# Minibinder design against a PAAR domain-containing protein

The target is a PAAR domain-containing protein from Oxalobacteraceae.

Target sequence: MMYNGVEVTHPDAIRAIEESQRIAALPIISSHSLVTLGSLTKRGGVVHTATSRTTTSDGIEFALVGDEVRYANGEIAYITSGAGFAMTTKGKSYAIEGSHVSNGDVIEKSRHSKHAVIDIREGMPPVPGFLQEGYEPTATQKA

Starting binder: MKFISEEDLEELFDDNRGKKYLELLKQLGVNIAEEIEKGKDVTLIFPFKADDKKYFTSIRFIN

A model of the two together, with the target as the first chain:
């Protein structure tokens, strides 16, 4: 098969490309931007730390589960759910739009819309731990 | 002699999976940036396994 102008003949590589094309054609059910430093919650909290050591193209760091959310009244809370096993670093899930906060708040909008967006598609297997509070990625990956 | 457990290997690779996704998205954007029209998305599908089942991460980079 031809893929990006290169002939691909290995059966396993062909199968992987065809599978990726099939999954990418499935209808999107929901979309969740990765959350960065400075992203906003529904109750007016601001993501105050971002510890992934990975950034948007313009250098804004992505947040993880366990990062801090701070409020104008001095309250400090913590991100408690994220992408689950779909996307991890340092043994933690990336925070996404829809991530829960320990005080019952929810991250509503990432500050940088042109960074990575995780799509949930119709017919995809449910991602382990996706938006599940208290999910620990290291408990799943051993299988 | 030092044995490397499956748990040790998983910890090493798990720390980098999200980084690898973002590095690939960034490289794709840099390497073909002149070919990517403003507002055109790049979609990557990353397969992974957990609990002997196959899953997918669907990630878009919005230019």
């Amino acid at each position: 098969m031809m893929y990006n102008g290169v002939e691909v003949t290995h059966p396993d590589a062909i199968r992987a490309i065809e599978e990726s094309q099939r999954i990418a054609a499935l209808p999107i059910i929901s979309s969740h931007s990765l959350v960065t430093l400075g992203s906003l919650t529904k109750r007016g909290g601001v993501v105050h730390t971002a510890t992934s050591r990975t950034t948007t193209s313009d250098g804004i760091e992505f947040a993880l589960v366990g990062d801090e959310v701070r409020y104008a009244n001095g309250e400090i809370a913590y991100i408690t759910s994220g992408a689950g096993f779909a996307m991890t670093t340092k043994g933690k899930s990336y925070a996404i739009e829809g991530s829960h906060v320990s005080n019952g708040d929810v991250i509503e909008k990432s500050r940088h819309s042109k960074h990575a967006v995780i799509d949930i598609r119709e017919g995809m297997p449910p991602v382990p731990g996706f938006l599940q509070e208290g999910y620990e990625p290291t408990a799943t990956q051993k299988a | 002699m030092k044995f490397i457990s499956e748990e040790d290997l998983e910890e090493l690779f798990d720390d980098n999976r999200g980084k690898k996704y973002l590095e690939l998205l960034k490289q794709l954007g840099v390497n073909i940036a002149e070919e990517i029209e403003k507002g055109k998305d790049v979609t990557l599908i990353f397969p992974f396994k957990a609990d002997d089942k196959k899953y997918f991460t669907s990630i878009r980079f919005i230019n």

All structures and binding effects described here are computed predictions rather than measurements.

## 1. L22G, K54A, F56L, S58Y

In the starting binder, Leu22 rests against target Thr54, Phe62, Met87 and Tyr94, and Lys54 forms a salt bridge with target Glu19. Phe56 covers target Glu19, Ile23 and Pro125, while Ser58 hydrogen-bonds to target Asp119 and Arg121.

Predicted affinity falls sharply, and the starting binder remains the current lead. No reliable pose emerges, so the loss cannot be traced to one substitution.

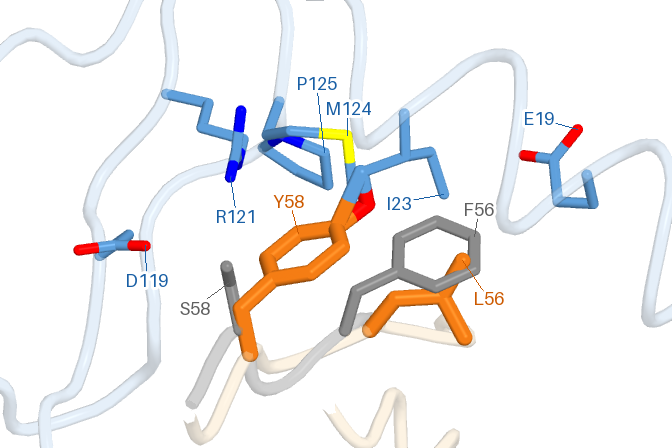
S58Y and F56L near target Glu19, Ile23, Asp119 and Arg121, with old side chains gray, new ones orange and target residues blue. Only one of the repeated predictions is pictured each time, with dashes for its possible hydrogen bonds; a bond that most other predictions lack is treated as absent in the text.

## 2. A50M

Ala50, on the binder's first strand, touches target Phe85.

The predicted verdict is inconsequential, and Ala50 stays. Methionine also reaches target Pro128, so there seems to be room for a longer nonpolar side chain but little reward.

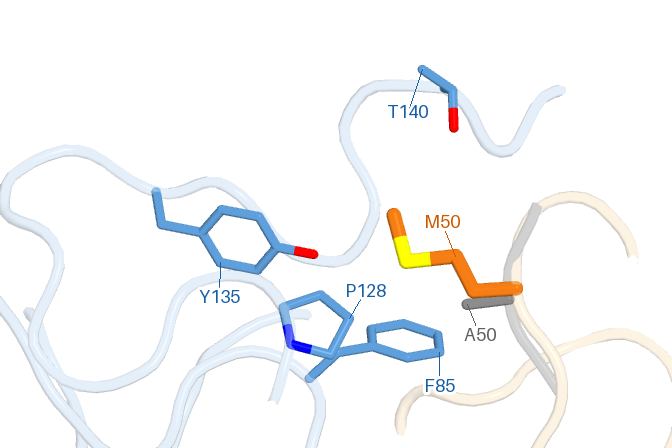
A50M beside target Phe85 and Pro128.

## 3. D15N

Binder loop residue Asp15 only grazes target Thr89, Lys90 and Gly91.

The binding outlook is likely neutral, and the current lead stands. Asn15 has no stable contact, suggesting that the charge matters little here. The binder shifts, trading second-helix contacts with target Thr54, Met87 and Thr88 for others, including Leu12 against target Tyr94.

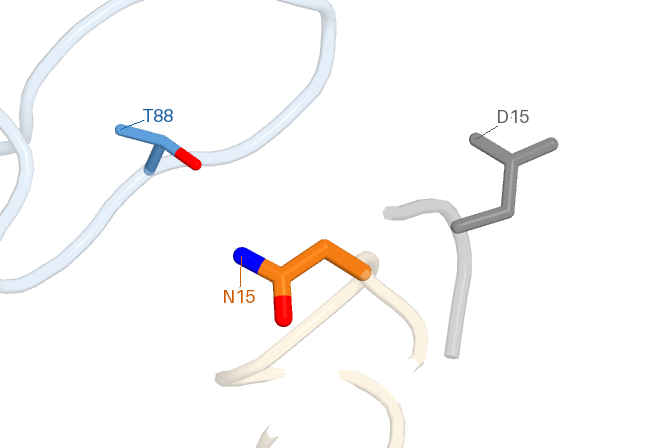
D15N near target Thr88, with the old binder overlaid on the new pose.

## 4. F56M

Phe56, on the binder's second strand, lies against target Glu19, Ile23 and Pro125.

After F56M, the binder is predicted to bind more loosely, so Phe56 stays. Methionine loses target Pro125, and binder Arg60 ends up near the like charge of target Arg121. A flat ring probably fills this site better than a flexible chain.

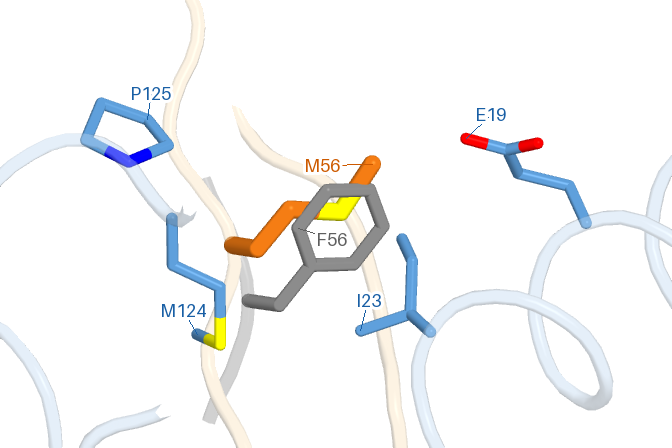
F56M among target Glu19, Ile23, Met124 and Pro125.

## 5. D14T, D51Q, K54R, F56L

Binder Asp14 skims target Thr88, and Asp51 skims target Thr140 and Ala143. Lys54 pairs with target Glu19, which Phe56 also touches.

This candidate is expected to engage the target far less strongly than the current lead and is dropped. Its placement is uncertain. Arginine preserves the charge at 54, making the lost ring at 56 a plausible but unisolated cause.

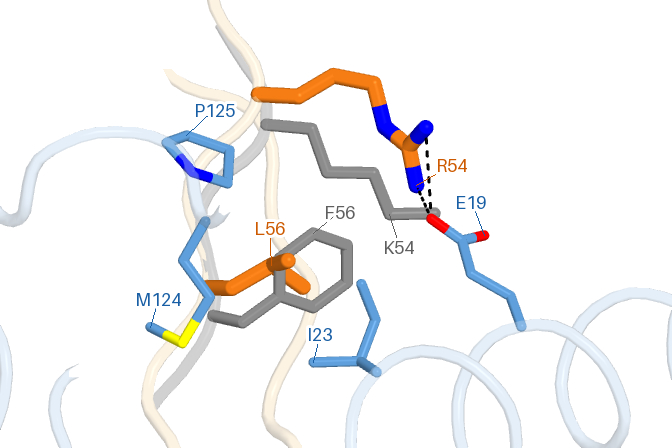
F56L and K54R near target Glu19, Ile23 and Pro125.

## 6. I45V, Y55F, S58H, F61W

Binder Ile45 meets target Ser20, Ile23 and Ala24, and Tyr55 lies along target Pro125, Pro126 and Pro128. Ser58 bonds to target Asp119 and Arg121, while Phe61 brushes target Lys114 and His115.

Modelled affinity drops steeply, and nothing is kept. No dependable pose is found. As in candidate 1, a bulky ring replaces Ser58 and may crowd the pairing of binder and target strands.

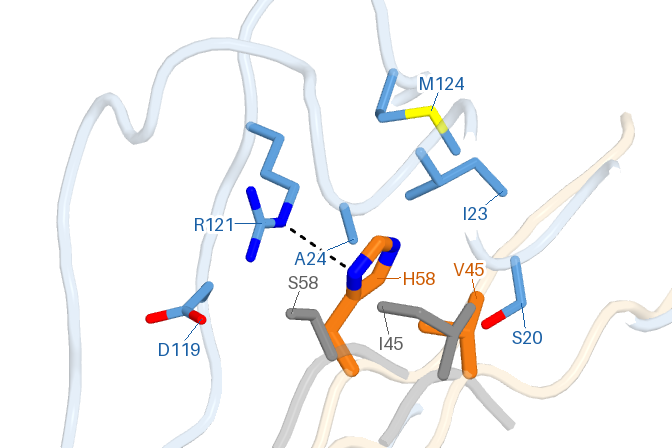
S58H and I45V near target Ser20, Ile23, Asp119 and Arg121.

## 7. G18F, K19W, L22V, Y55T

On the binder's second helix, Gly18 makes a backbone hydrogen bond with target Thr88, Lys19 touches target Thr54, and Leu22 sits by target Met87 and its neighbors. Tyr55 lines the target's prolines.

The computed effect is negligible, leaving the current lead in place. The pose moves and all three helix positions disengage, suggesting that their contacts are dispensable. Thr55 hydrogen-bonds to the backbone of target Pro125 and Pro126, perhaps compensating for the lost ring.

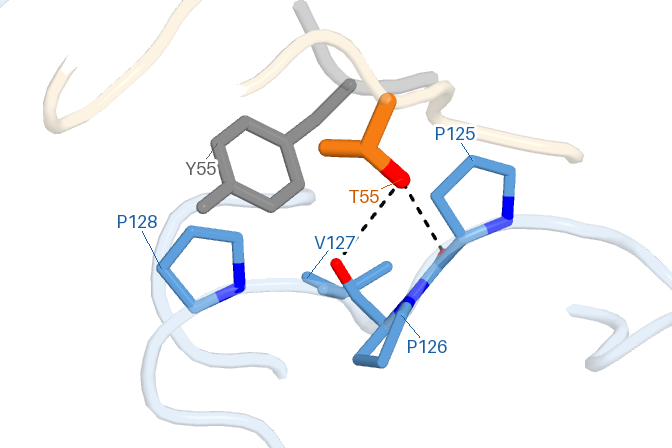
Y55T beside target Pro125, Pro126 and Pro128.

## 8. E7R, R17K, D51E, F56M

Binder Glu7 has no lasting contact, and Asp51 is peripheral. Arg17 hydrogen-bonds to the backbone of target Phe85 and Ala86, and Phe56 occupies the site at target Ile23.

The outlook for binding is likely negative, and the candidate is set aside. Its pose is unresolved, but F56M was unfavorable alone and could account for the decline.

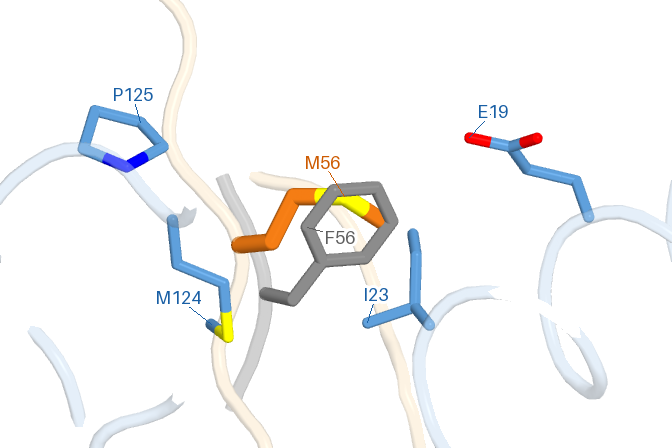
F56M near target Glu19, Ile23 and Pro125.

## 9. I59L

Ile59, on the binder's second strand, leans on target Met87.

After I59L, the binder likely binds as before, and Ile59 is retained. Leucine keeps the contact, so either nonpolar shape seems to suit. The pose shifts, bringing binder Leu12 onto target Phe62 and Met87 while second-helix contacts lapse.

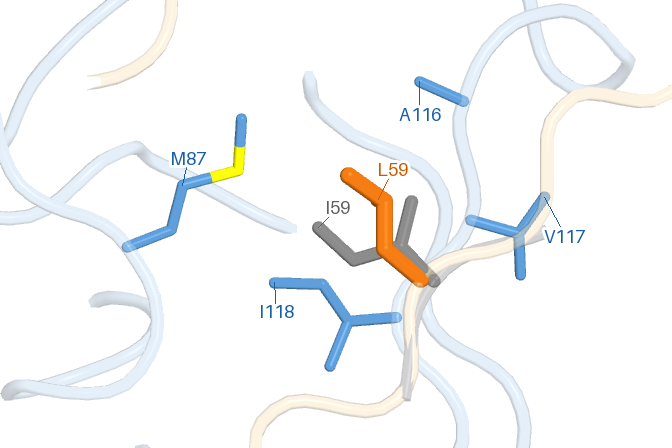
I59L near target Met87 and Ile118.

## 10. E10R, R17I, L25A, F56L

Binder Glu10 grazes target Lys142, and Leu25 has no persistent partner. Arg17 bonds to the target backbone at Phe85 and Ala86, and Phe56 spans target Glu19, Ile23 and Pro125.

Predicted engagement is much weaker than the current lead's, so none of these carries forward. The complex cannot be placed reliably. Every candidate with F56L has fared badly, though always with other substitutions present.

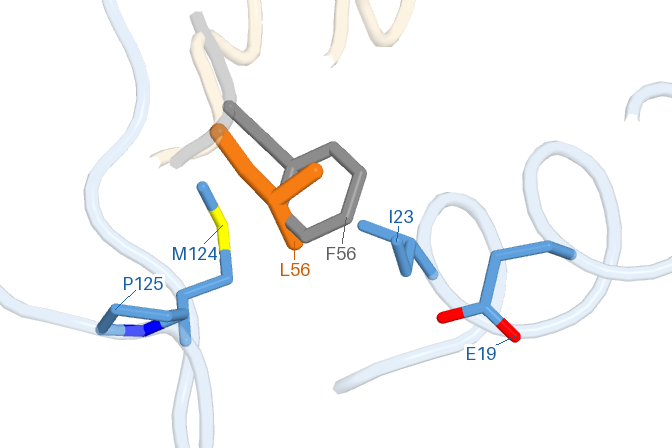
F56L beside target Glu19, Ile23 and Pro125.

## 11. D14N, R17K, F56Y, T57V

Binder Asp14 lightly touches target Thr88, and Phe56 sits against target Ile23. Arg17 and Thr57 both hydrogen-bond to the backbone of target Ala86.

Predicted affinity roughly matches the current lead, which is unchanged. In a shifted pose, Asn14 and Lys17 are disengaged, and Val57 touches target Ala86 without the bond. Tyr56 keeps target Ile23 and hydrogen-bonds to target Glu19, consistent with this site accepting aromatic rings.

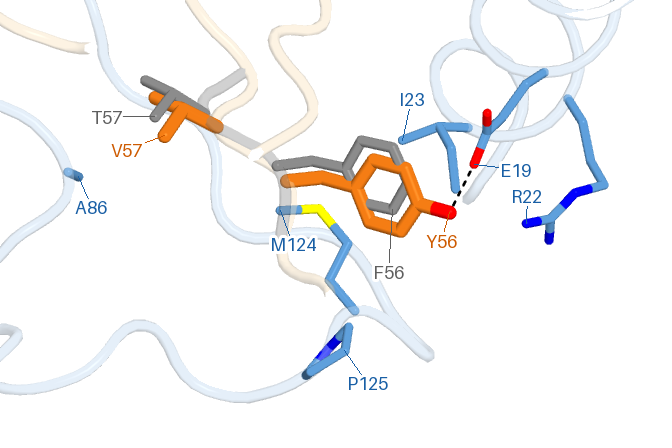
F56Y and T57V near target Glu19, Ile23 and Ala86.

## 12. L28A

Leu28, on the binder's second helix, has no consistent target contact.

The predicted verdict is beneficial, and this candidate becomes the current lead. Ala28 lightly meets target Val6, Glu7, Val8 and Ala13, and the binder shifts so that Leu12 lies against target Thr54, Phe62 and Met87. A smaller side chain may let the helix settle closer. Candidate 9 moved similarly without benefit, so the Leu12 contacts alone do not explain the gain.

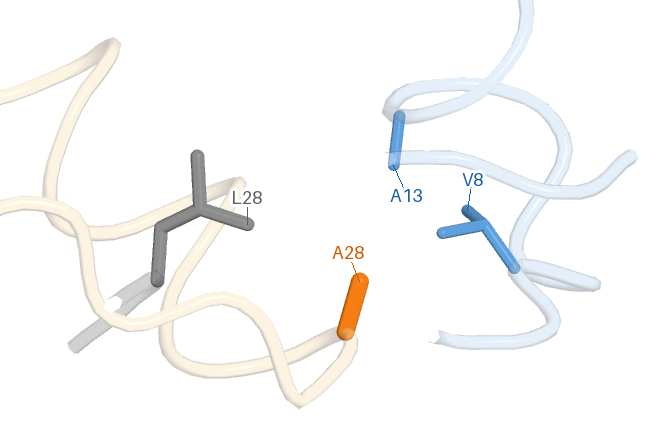
L28A near target Val8 and Ala13, with the old binder overlaid on the new pose.

## 13. F13L, F48Y, D51Q, I62D

In the current lead, Phe13 touches target Met87, and Phe48 touches target Phe85, Ala86 and Pro128. Asp51 skims target Thr140, and Ile62 shares a backbone hydrogen bond with target His115.

The binding outlook is likely positive, and all four join L28A in the current lead. Leu13 keeps target Met87, Tyr48 keeps only target Phe85, and Gln51 stays peripheral. Asp62 bonds backbone to backbone with target Lys114, whose positive charge may favor an acidic neighbor. Binder Asp15 and Asn16 also gain contacts as some nearby hydrogen bonds are lost. No single substitution can be credited.

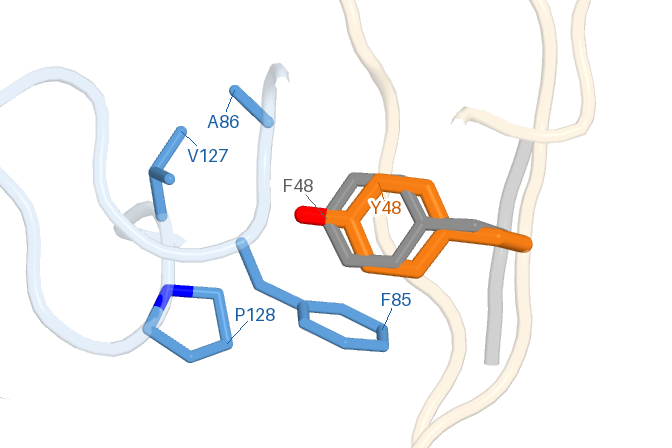
F48Y beside target Phe85, Ala86 and Pro128.

## 14. L12F, N16L, R17Y, I45L

Binder Leu12 nestles among target Thr54, Met87 and Tyr94. Asn16 hydrogen-bonds to target Thr88, and Arg17 to the backbone of target Phe85. Ile45 meets target Ser20, Ile23 and Ala24.

With these substitutions, the binder likely binds much more loosely, and they are discarded. The pose shifts: Phe12 loses target Thr54, Leu45 retains only target Ser20, and Leu16 and Tyr17 make neither predecessor's hydrogen bonds. Lost polar anchoring and poorer packing probably combine.

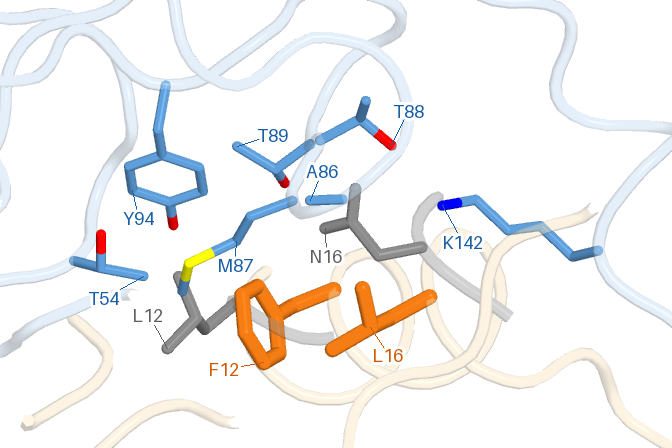
L12F and N16L near target Thr54, Met87, Thr88 and Tyr94.

## 15. N16H, Q51I, I59N, F61M

Binder Asn16 bonds to target Thr88, and Gln51 brushes target Ala139 and Thr140. Ile59 contacts target Met87 and Ile118, and Phe61 contacts target Ala116.

The candidate is predicted to engage far less strongly, and the current lead holds. No trustworthy pose results. Putting polar asparagine against two nonpolar target residues at position 59 is one possible cost.

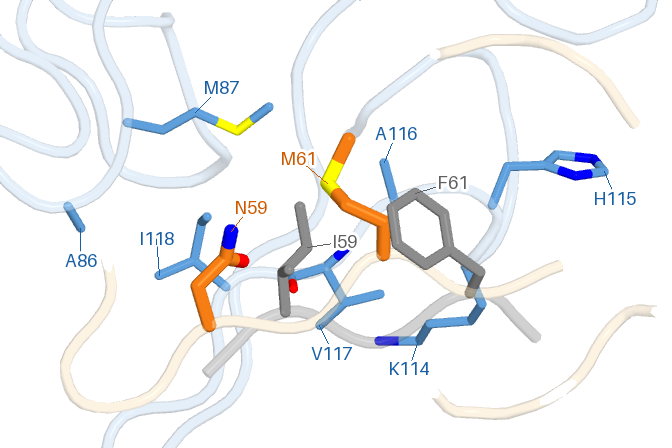
I59N and F61M near target Met87, Ala116 and Ile118.

## 16. E11R, Q27F, E35R, R60K

Binder Glu11 grazes target Arg53, Thr54 and Tyr94, Glu35 grazes target Asn4, and Gln27 has no regular partner. Arg60 bonds to target Ser31 and the Val117 backbone, and forms a salt bridge with target Asp119.

Computed affinity decreases greatly, and the set is not adopted. The binding geometry is undetermined. Lysine keeps the charge but may not bridge target Ser31 and Asp119 as arginine does, and the two charge reversals could also contribute.

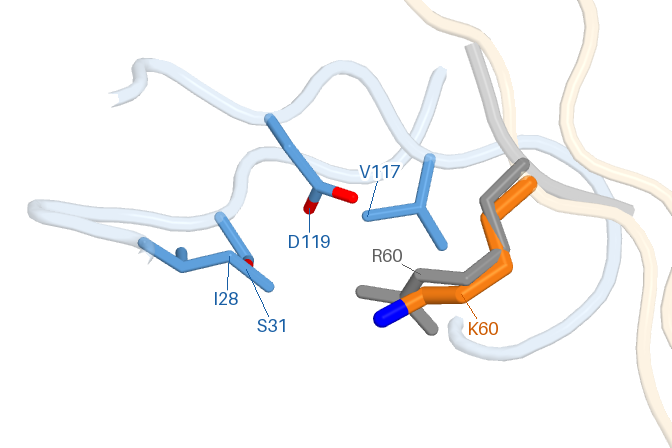
R60K near target Ser31, Val117 and Asp119.

## 17. L25D, Q27M, R60Q, F61L

Binder Leu25 now rests on target Ile17, while Gln27 is free. Arg60 pairs with target Asp119, and Phe61 covers target Ala116.

The predicted verdict is strongly detrimental, so the current lead stays. With no credible pose, the reasons are tentative: Asp25 brings charge to a nonpolar contact, and Gln60 cannot form a salt bridge.

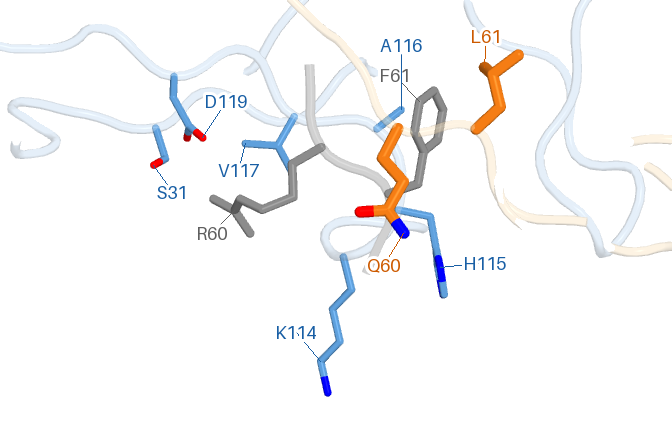
R60Q and F61L near target Ser31, Ala116 and Asp119.

## 18. D8K, L24K, Y48F, F56V

Binder Asp8 hydrogen-bonds to target Thr55, Leu24 touches target Asp12 and Ala13, and Tyr48 touches target Phe85. Phe56 covers target Glu19, Ile23, Met124 and Pro125.

The predicted outlook is strongly negative, and the candidate is dropped. Lys8 keeps its bond and Phe48 adds target Pro128, but Lys24 disengages and Val56 loses target Glu19 and Pro125. Those losses probably matter, though neither substitution is tested alone.

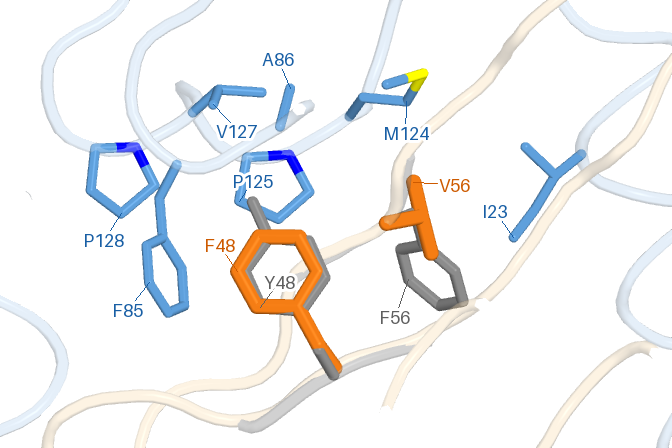
F56V and Y48F near target Ile23, Phe85, Met124 and Pro128.

## What the predictions favor for this target

The best design is candidate 13, carrying F13L, L28A, F48Y, D51Q and I62D. It has a confidently modelled interface and is predicted to bind far better than the starting binder.

Final binder: MKFISEEDLEELLDDNRGKKYLELLKQAGVNIAEEIEKGKDVTLIFPYKAQDKKYFTSIRFDN

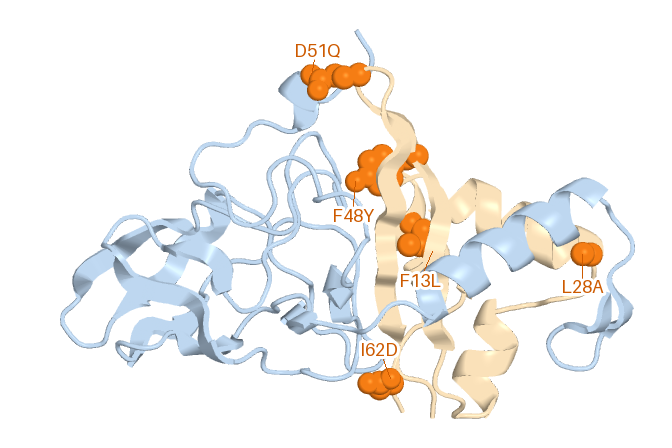
The final complex, with the target pale blue, the binder pale orange and side chains that differ from the start as orange spheres.

The predictions favor a binder strand paired with the target backbone at Lys114, Val117 and Asp119. Along it, they favor an aromatic ring at binder position 56 against target Ile23, a small polar residue at 58, a nonpolar one at 59 and arginine at 60 for target Ser31 and Asp119.

Elsewhere, the favored binder sets Leu12 and Leu13 against target Met87, hydrogen-bonds Asn16 to target Thr88, and places Ile45 and Tyr48 against target Ile23 and Phe85, respectively. Leu24, Leu25 and a small residue at 28 meet the target's N-terminal region.

The predictions argue against removing the ring at 56, adding bulk at 58, replacing Arg60 or putting polar groups into the nonpolar contacts. Only the effects at 28 and 56 are isolated by single substitutions; most other preferences are inferred from contacts and combined changes.